# Redesigning a nanobody against PqqD, one mutation at a time

The target is PqqD from *Actinoalloteichus*, a small protein that carries the precursor peptide during synthesis of the cofactor PQQ. The sequence used may be only one domain of it.

Target sequence: MSAPETPAPSTSVALAKGVSSTPVVDGLTLLDERSGMIYHLNHTGFLALTALLDGGTEAATAALCARYATTAQDARDDVVHLLATLEARRLVIRA

The binder is a nanobody of 124 residues, numbered straight along the chain shown rather than by an antibody scheme.

Starting binder sequence: DVQLVESGGGLVHPGGSLRLSCAASGRTSGIAIMGWFRQAPGKDREFVAAITWSDGSTYYADSVQGRFTISRDNDKNSVYLQMNSLKPEDTAVYYCAALVSSDYIQPLKDSKYWGRGTQVTVSS

Computed backbone of the complex, before any changes:
């Protein structure tokens, strides 16, 4: 029996001002125009970010589970880690 | 592993041009982005230009936009930086970087693969 967790409160996630995204064949490129930093997300990161922007951590977790052979716990852990990375780089904001 | 070798640096007068080359060898099939950074004495390494390997999208720092052009030759696993209208503030060691993406998100600046650099000096 999987152990349900009380999820962290859901919040809207949006790209920070000055960050633009460009889909590419092997994923997604983010440009932070404020710093000139270039980031590449692989296909899994692209899916997770797209779902984060659409419906937060719950949506991103569900999207990863629907596409990949992963558990809900592992997917949520990956999403939380991705979000923390995005926030630390100021690529997203919580709305 | 990926090895990167830069060439084409040198001394030029202001307004002049140089073309830098960077050849990648080794396990190059996973390269997602290649690009150029530069470092002037006493300053942090700063981004100059990048090109995506799969579709050739290009990105430039504001300070070089319109003067520098990055291009690629996938058959030779090489990227080039055409530098026109050079200014003294372009003086730096120029480093090639290659990002082999294996995580959800990776910045080009944090790539593990860098060349040894090539000196560009713009002087009267």
């Amino acid at each position: 029996m999987s152990a349900p967790e009380t999820p962290a409160p859901s919040t809207s996630v949006a790209l920070a001002k000055g960050v633009s995204s460009t889909p590419v064949v092997d994923g997604l490129t983010l440009l932070d125009e404020r710093s000139g930093m270039i980031y590449h997300l692989n296909h899994t990161g692209f899916l997770a970010l797209t779902a984060l922007l659409d419906g937060g951590t719950e949506a991103a977790t569900a999207a990863l589970c629907a596409r990949y052979a992963t558990t809900a716990q592992d997917a949520r852990d990956d999403v939380v880690h991705l979000l923390a990375t995005l926030e630390a780089r100021r690529l997203v904001i919580r709305a | 592993d990926v090895q990167l070798v830069e060439s084409g640096g040198g001394l030029v007068h202001p307004g002049g041009s140089l073309r830098l080359s960077c050849a990648a060898s080794g396990r190059t099939s996973g390269i997602a982005i290649m690009g150029w950074f530069r470092q002037a004495p006493g300053k942090d390494r700063e981004f100059v230009a990048a090109i995506t390997w799969s579709d050739g999208s290009t990105y430039y720092a504001d300070s070089v936009q319109g003067r520098f052009t990055i291009s690629r030759d996938n058959d030779k696993n090489s990227v080039y930086l055409q530098m026109n209208s050079l200014k003294p503030e372009d003086t730096a060691v120029y480093y090639c970087a290659a990002l082999v993406s294996s995580d959800y998100i990776q910045p080009l600046k944090d790539s593990k693969y860098w060349g040894r650099g090539t000196q560009v000096t713009v002087s009267s």

All the structures and binding outcomes described here were computed, not measured in a lab.

The site on the target combines strands (T22 to V24, T29 to L31, G36 to L41) with helix residues such as T44, L82, T85 and R89. In the starting model, the binder's CDR3 ran beside one strand, with backbone-to-backbone hydrogen bonds from binder Y104, Q106 and L108 to target N42, H40 and I38. Binder I105 sat against target Y39, L41 and L82, and binder D110 formed a salt bridge with target R89. CDR2 covered V24, V25, T29 and L31, while CDR1 touched H40. Each candidate below is compared with the running best at that point.

## S101H and Y104I

Both mutations were in CDR3. Binder S101 hydrogen-bonded to target H40. Binder Y104 paired its backbone with N42, lay against T44, G45, D78 and L82, and hydrogen-bonded to D78.

This candidate was expected to hurt badly, and the start stayed the running best. The model no longer settled on a reliable way of binding, so there are no new contacts to read. One possible reason is size: histidine is much bulkier than the serine it replaced. The pair can't be separated here.

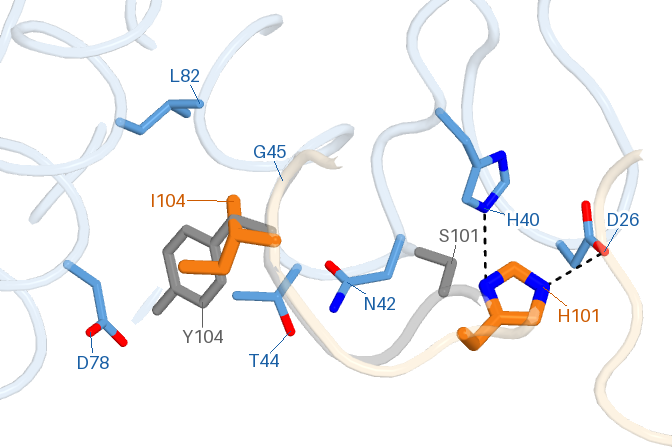
Close-up of Y104I and S101H near target H40, N42, T44, D78 and L82, with old side chains in gray, new ones in orange and target residues in blue. Only one of the repeated predictions is pictured each time, with dashes for its possible hydrogen bonds; only those that persist from model to model count as bonds in the text.

## P107L

Binder P107, further along CDR3, rested on target Y39. Leucine is also greasy, but longer and more flexible.

The prediction was a large loss, and the running best did not change. Again the model gave no dependable placement. Leucine's extra length and flexibility may have suited this spot poorly, though without a pose that is only a guess.

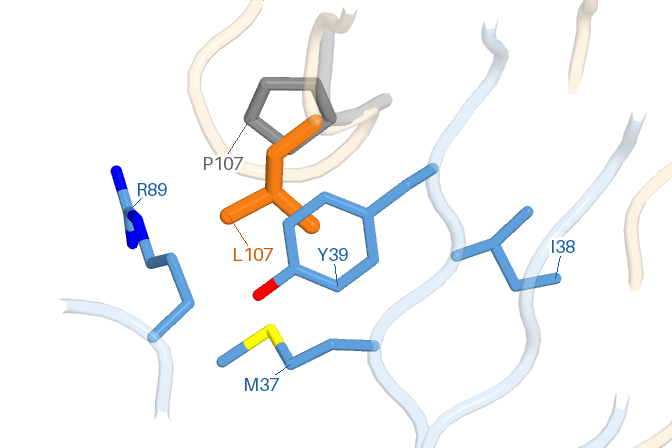
Close-up of P107L, with target residues M37, I38, Y39 and R89.

## S101F and Y104F

This candidate went back to the first pair of positions, again starting from S101 with its hydrogen bond to H40 and Y104 with its contacts around N42, T44, G45, D78 and L82. Phenylalanine at 104 keeps the ring of tyrosine but drops the hydroxyl. At 101 it puts a large ring in place of a small polar group.

It too was expected to hurt badly, and the start was kept. No trustworthy interface came out of the model. Bulk at 101 is a plausible reason, since it is common to both failed pairs, but neither candidate tested it alone.

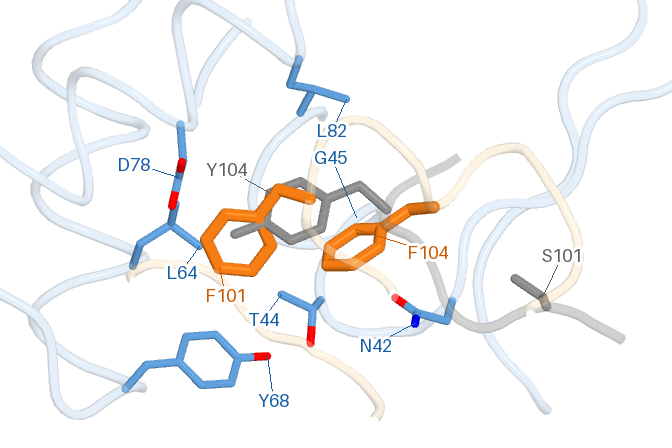
Close-up of Y104F and S101F, with target residues N42, T44, G45, D78 and L82 among those drawn.

## Y104I and K109Q

Here Y104, with the same contacts as before, became isoleucine, and K109, which lay against target M37 near the end of CDR3, became glutamine.

The pair was expected to help, so it became the running best. I104 kept the backbone pairing with N42 and the contacts with T44, G45 and L82, but lost D78. The Q109 side chain hydrogen-bonded to the backbone of G36 and I38 while still touching M37. Nearby, I105 now reached T85 and P107 reached M37. Glutamine's uncharged polar group may suit that exposed backbone, though this candidate alone can't divide the credit. It does make Y104I a less likely culprit in the first failure.

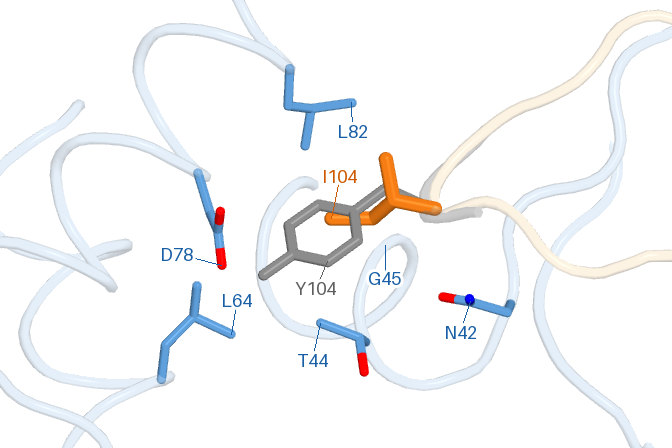
Close-up of Y104I, with target residues N42, T44, G45, D78 and L82 among those drawn.

## I105D and Q109K

Binder I105 was in contact with target Y39, L41, L82 and T85. It was changed to aspartate, while Q109, with its bonds to the G36 and I38 backbone, went back to lysine.

The expected effect was a large loss, and the running best stood. The model found no convincing pose. The likeliest reason is the negative charge placed among mostly greasy neighbors, although the change at 109 came along with it.

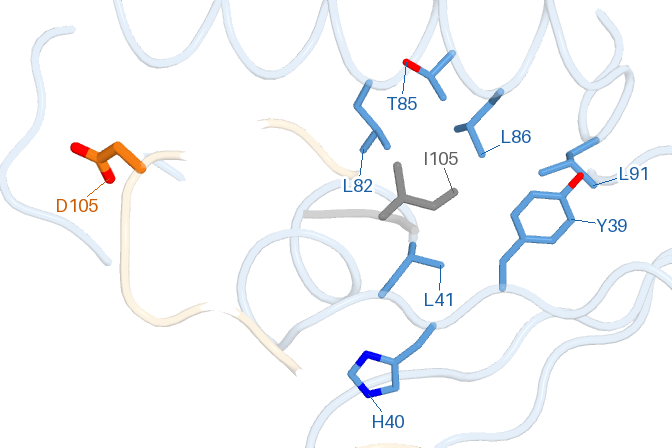
Close-up of I105D laid onto the earlier design's pose, with target residues Y39, L41, L82 and T85 among those drawn.

## D55G

Binder D55, in CDR2, lay against target V24. Glycine removed its side chain altogether.

This single mutation was expected to hurt, and it was not carried forward. G55 held no lasting contact with the target. Farther away, S101 lost its hydrogen bond to H40 and P107 lost M37. With no side chain, glycine had nothing to offer V24, which probably explains part of the loss.

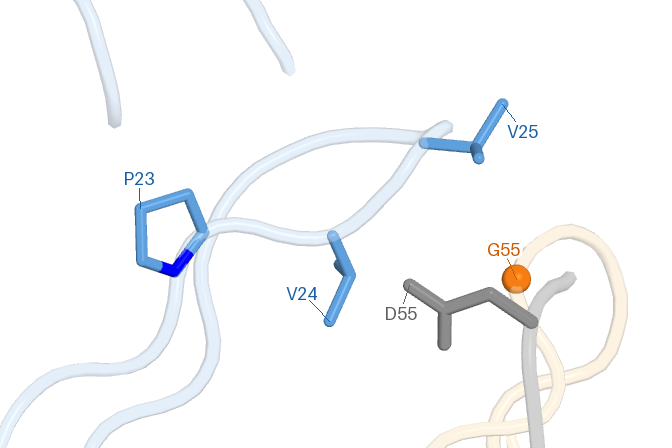
Close-up of D55G, with target residues P23, V24 and V25.

## I104Y

This candidate restored tyrosine at 104 but kept Q109. The isoleucine it replaced paired with N42 through its backbone and touched T44, G45 and L82.

It was expected to make little difference, so the running best remained as it was. Y104 regained its contact and hydrogen bond with D78, while I105 lost T85 and P107 lost M37. Gains and losses may simply have balanced. The comparison is useful for another reason: with Q109 present, tyrosine and isoleucine came out alike, which suggests that K109Q supplied much of the earlier gain.

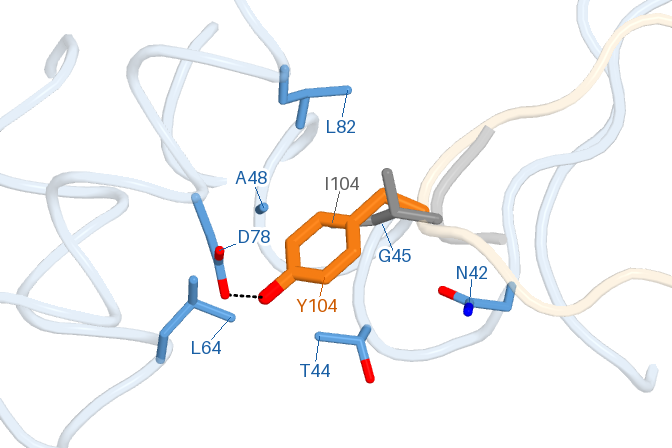
Close-up of I104Y, with target residues N42, T44, G45, D78 and L82 among those drawn.

## P107N

Binder P107 was now touching both M37 and Y39. Asparagine is similar in size, but polar.

The mutation was expected to help and became part of the running best. N107 kept Y39 and gave up M37. Binder L99 gained a contact with H40, while S101 lost its hydrogen bond there and I104 lost G45. The contacts do not clearly explain the gain. A compact polar side chain may simply fit better here than a greasy one, which would also agree with the failure of leucine.

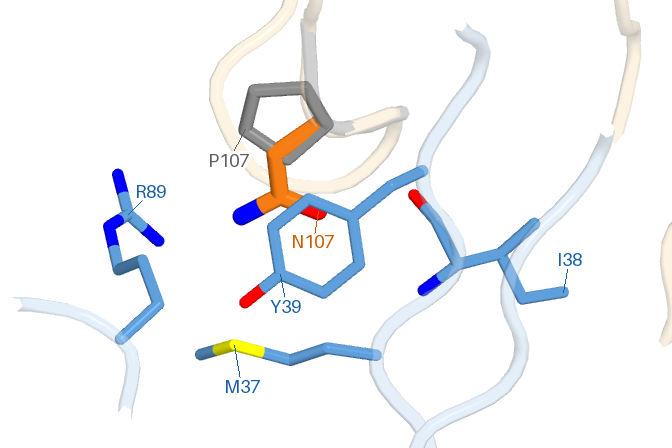
Close-up of P107N, with target residues M37, I38, Y39 and R89.

## I105L

I105 still sat against Y39, L41, L82 and T85. Leucine has the same number of atoms and is just as greasy, but it branches at a different point.

The change was expected to hurt badly, and isoleucine was kept. L105 held all four contacts and added L86, while L99 lost H40. The contact list therefore doesn't account for so large a drop. Side-chain shape is the obvious suspect, since size and polarity hardly changed.

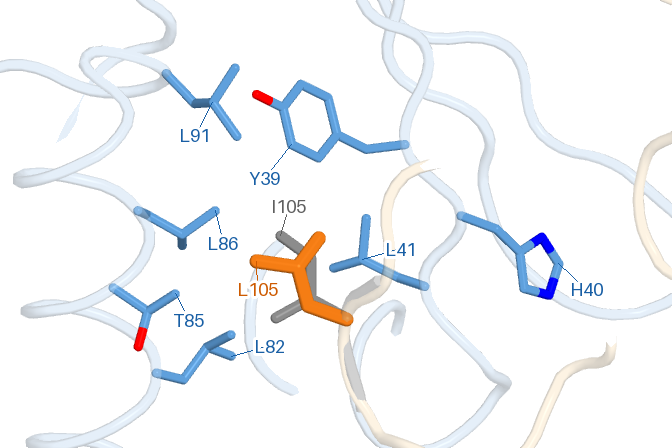
Close-up of I105L, with target residues Y39, L41, L82, T85 and L86 among those drawn.

## D55E and I104V

D55 touched V24, and I104 paired with N42 while touching T44 and L82. Glutamate is one carbon longer than aspartate; valine is one carbon shorter than isoleucine.

Together they were expected to hurt badly, and neither was kept. E55 actually gained contact with V25 and a side-chain hydrogen bond to its backbone, but S54 lost its own bond to that backbone. V104 kept the N42 pairing and lost L82, and I105 lost T85. The smaller valine may have filled the site less well, but the contacts don't fully explain the result or say which mutation mattered more.

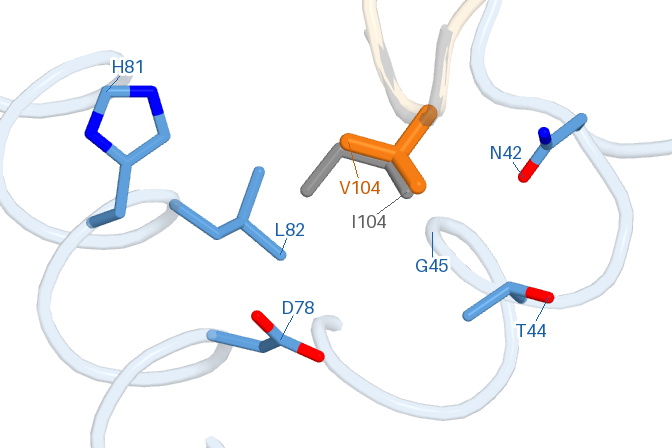
Close-up of I104V, with target residues N42, T44, D78 and L82 among those drawn.

## S54R and Y59R

Both positions are in CDR2. The S54 side chain hydrogen-bonded to D26 and to the V25 backbone, and Y59 lay against T29, L31 and I38.

Two arginines here were expected to hurt badly, leaving the running best in place. R54 still touched V25 and D26 but without the hydrogen bonds. R59 bonded to T22 and T29 and stayed near L31 and I38. A likely reason is that a charged side chain suits greasy L31 and I38 less well than an aromatic ring, although the S54 change may have contributed.

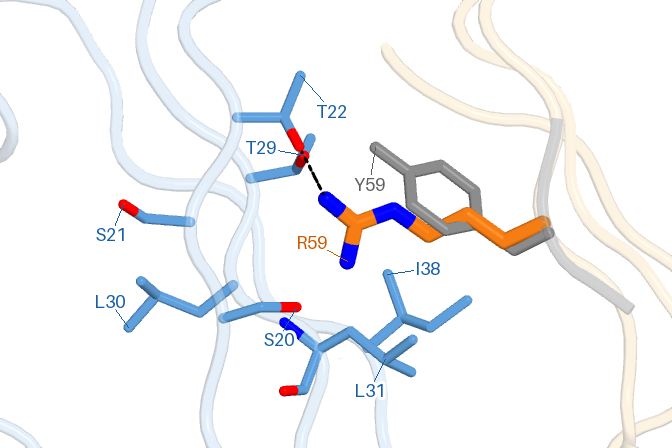
Close-up of Y59R, with target residues T22, T29, L31 and I38 among those drawn.

## I33G

Binder I33, in CDR1, lay against target H40. Glycine took away the whole side chain.

A large loss was predicted, and I33 stayed. The model lost any reliable pose. Removing a sizable greasy side chain beside H40 is the simplest explanation.

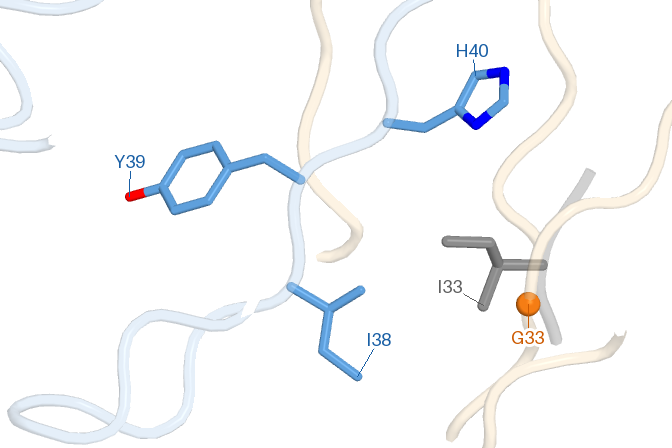
Close-up of I33G, with target residues I38, Y39 and H40.

## S57F

Binder S57, in CDR2, made only slight contact with target T22. Phenylalanine brought a large aromatic ring to the same place.

This candidate was expected to help and became the running best. F57 lay against T22 and V24, and the D55 side chain took up a hydrogen bond to the V25 backbone. I104 regained G45. In exchange, S54 lost its contact with V25 and its hydrogen bonds to V25 and D26. The larger greasy surface against V24 probably outweighed those losses.

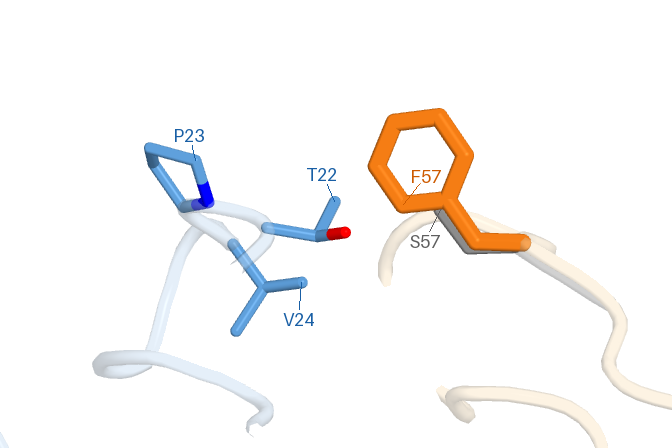
Close-up of S57F, with target residues T22, P23 and V24.

## I104G

I104 was paired with N42 through its backbone and rested on T44 and G45. Glycine removed the side chain and loosened the backbone.

It was expected to hurt, so isoleucine remained. G104 lost the N42 pairing and kept only faint contacts. S101 regained its bond to H40, S102 formed one to N42, and D103 exchanged its backbone bond to N42 for a side-chain one, but these did not make up the difference. Glycine's flexibility may have disturbed the pairing.

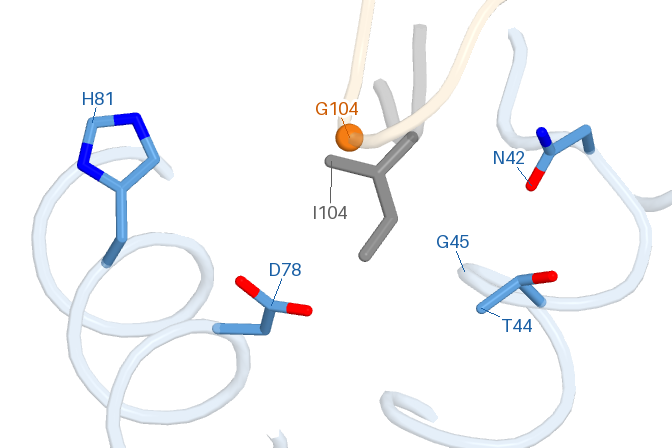
Close-up of I104G, with target residues N42, T44, G45, D78 and H81.

## L99S and N107Q

L99 touched H40, and N107 touched Y39. Serine is smaller and polar; glutamine is a longer version of asparagine.

The pair was expected to hurt badly and was dropped. S99 had almost no contact with H40. Q107 kept Y39 and gained a hydrogen bond to R89, I33 moved onto H40, and I104 picked up D78 and L82. Several contacts were gained, so the list doesn't explain the drop. Losing the greasy L99 side chain is one candidate reason.

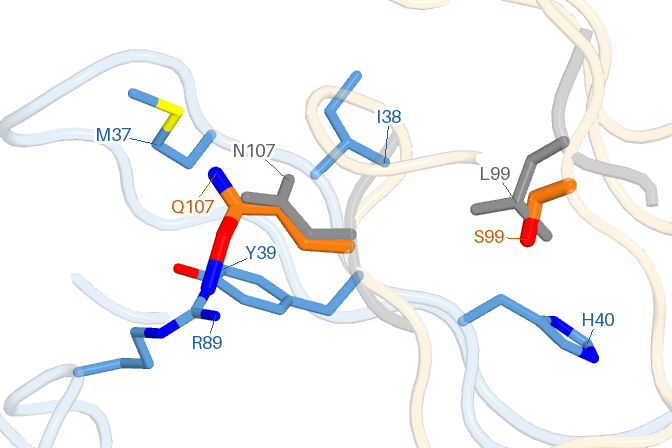
Close-up of N107Q and L99S, with target residues M37, Y39, H40 and R89 among those drawn.

## F57R and Q106L

F57 covered T22 and V24, and Q106 paired with H40 backbone to backbone. The mutations replaced a ring with a charged chain and a polar side chain with a greasy one.

A large loss was expected, and both residues were retained. No dependable pose remained. Losing the aromatic ring beside V24 may have mattered, but the effect of Q106L can't be separated from it.

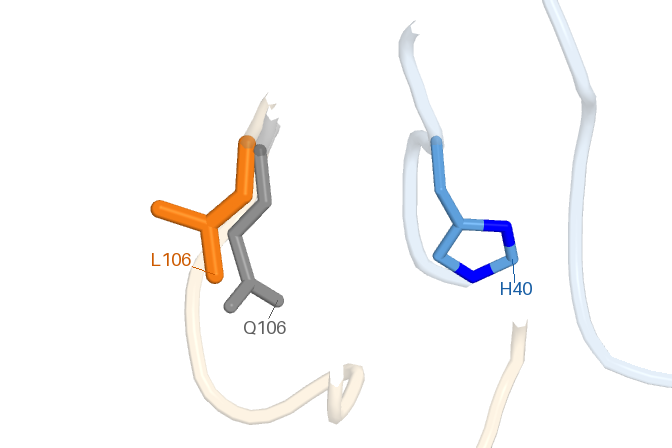
Close-up of Q106L, with target residue H40.

## I104A

This candidate trimmed I104, which paired with N42 and touched T44 and G45, to alanine.

The predicted effect was close to neutral, so the running best was unchanged. A104 kept the backbone pairing and lost both side-chain contacts. Since glycine was expected to hurt and alanine was not, the preserved pairing probably matters more here than a large side chain.

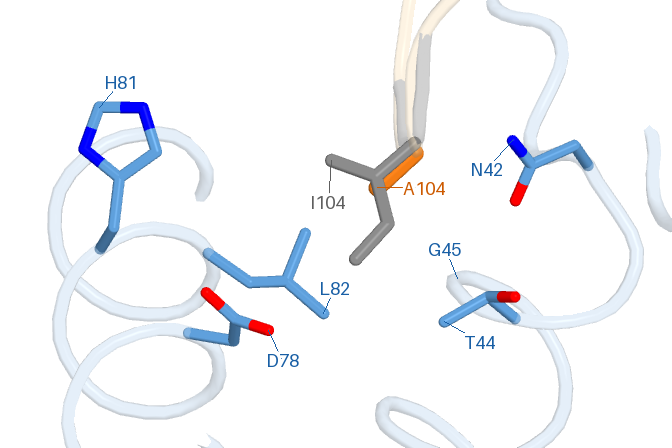
Close-up of I104A, with target residues N42, T44, G45, D78 and L82 among those drawn.

## Y59F and Q109R

Y59 lay against T29, L31 and I38, and Q109 against M37. Phenylalanine removed only a hydroxyl, while arginine added a positive charge.

Together they were expected to change almost nothing, and they were not carried forward. Both new residues kept the old contacts, though D55 now sat near D26, which has the same negative charge. The tyrosine hydroxyl had no hydrogen bond to the target to lose, which fits the neutral result.

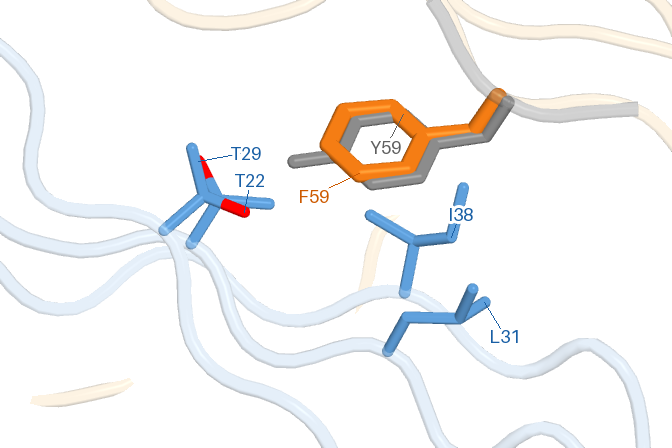
Close-up of Y59F, with target residues T22, T29, L31 and I38.

## The resulting design

The overall best was the candidate that introduced S57F. It carries Y104I, K109Q, P107N and S57F, and its predicted binding is far better than the start's.

Final binder sequence: DVQLVESGGGLVHPGGSLRLSCAASGRTSGIAIMGWFRQAPGKDREFVAAITWSDGFTYYADSVQGRFTISRDNDKNSVYLQMNSLKPEDTAVYYCAALVSSDIIQNLQDSKYWGRGTQVTVSS

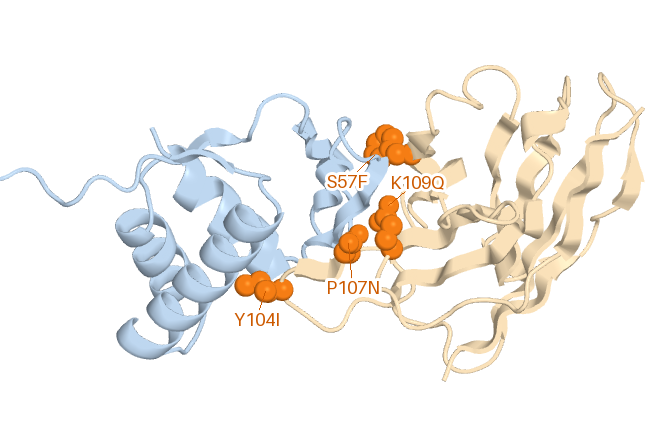
The whole final complex, with the target in pale blue, the binder in pale orange and the side chains that differ from the start as orange spheres.

## What this target wants from a binder

The predictions favor a CDR3 that keeps its backbone paired with target I38, H40 and N42. Within it, binder position 105 is the most demanding: isoleucine suits Y39, L41, L82 and T85, and even leucine was expected to cost a great deal. Position 104 is more forgiving. Isoleucine, tyrosine and alanine came out alike, but glycine should be avoided; valine did badly, though only alongside D55E.

At 107, asparagine is favored over proline, and leucine is a poor choice. At 109, glutamine looks better than lysine; arginine looked tolerable, though it was tried only alongside Y59F. Small serine at 101 seems the safer choice, with the caution that both bulky replacements came with changes at 104. Leucine at 99 gives H40 a greasy partner, but its value was never isolated.

In CDR2, the predictions favor aromatic rings at 57, against T22 and V24, and at 59, against T29, L31 and I38. Arginine did badly at both, each time with a second mutation. Aspartate at 55 is worth keeping, as is isoleucine at 33 in CDR1; glycine was expected to hurt at either. The salt bridge from binder D110 to target R89 lasted into the final model, but no candidate tested it.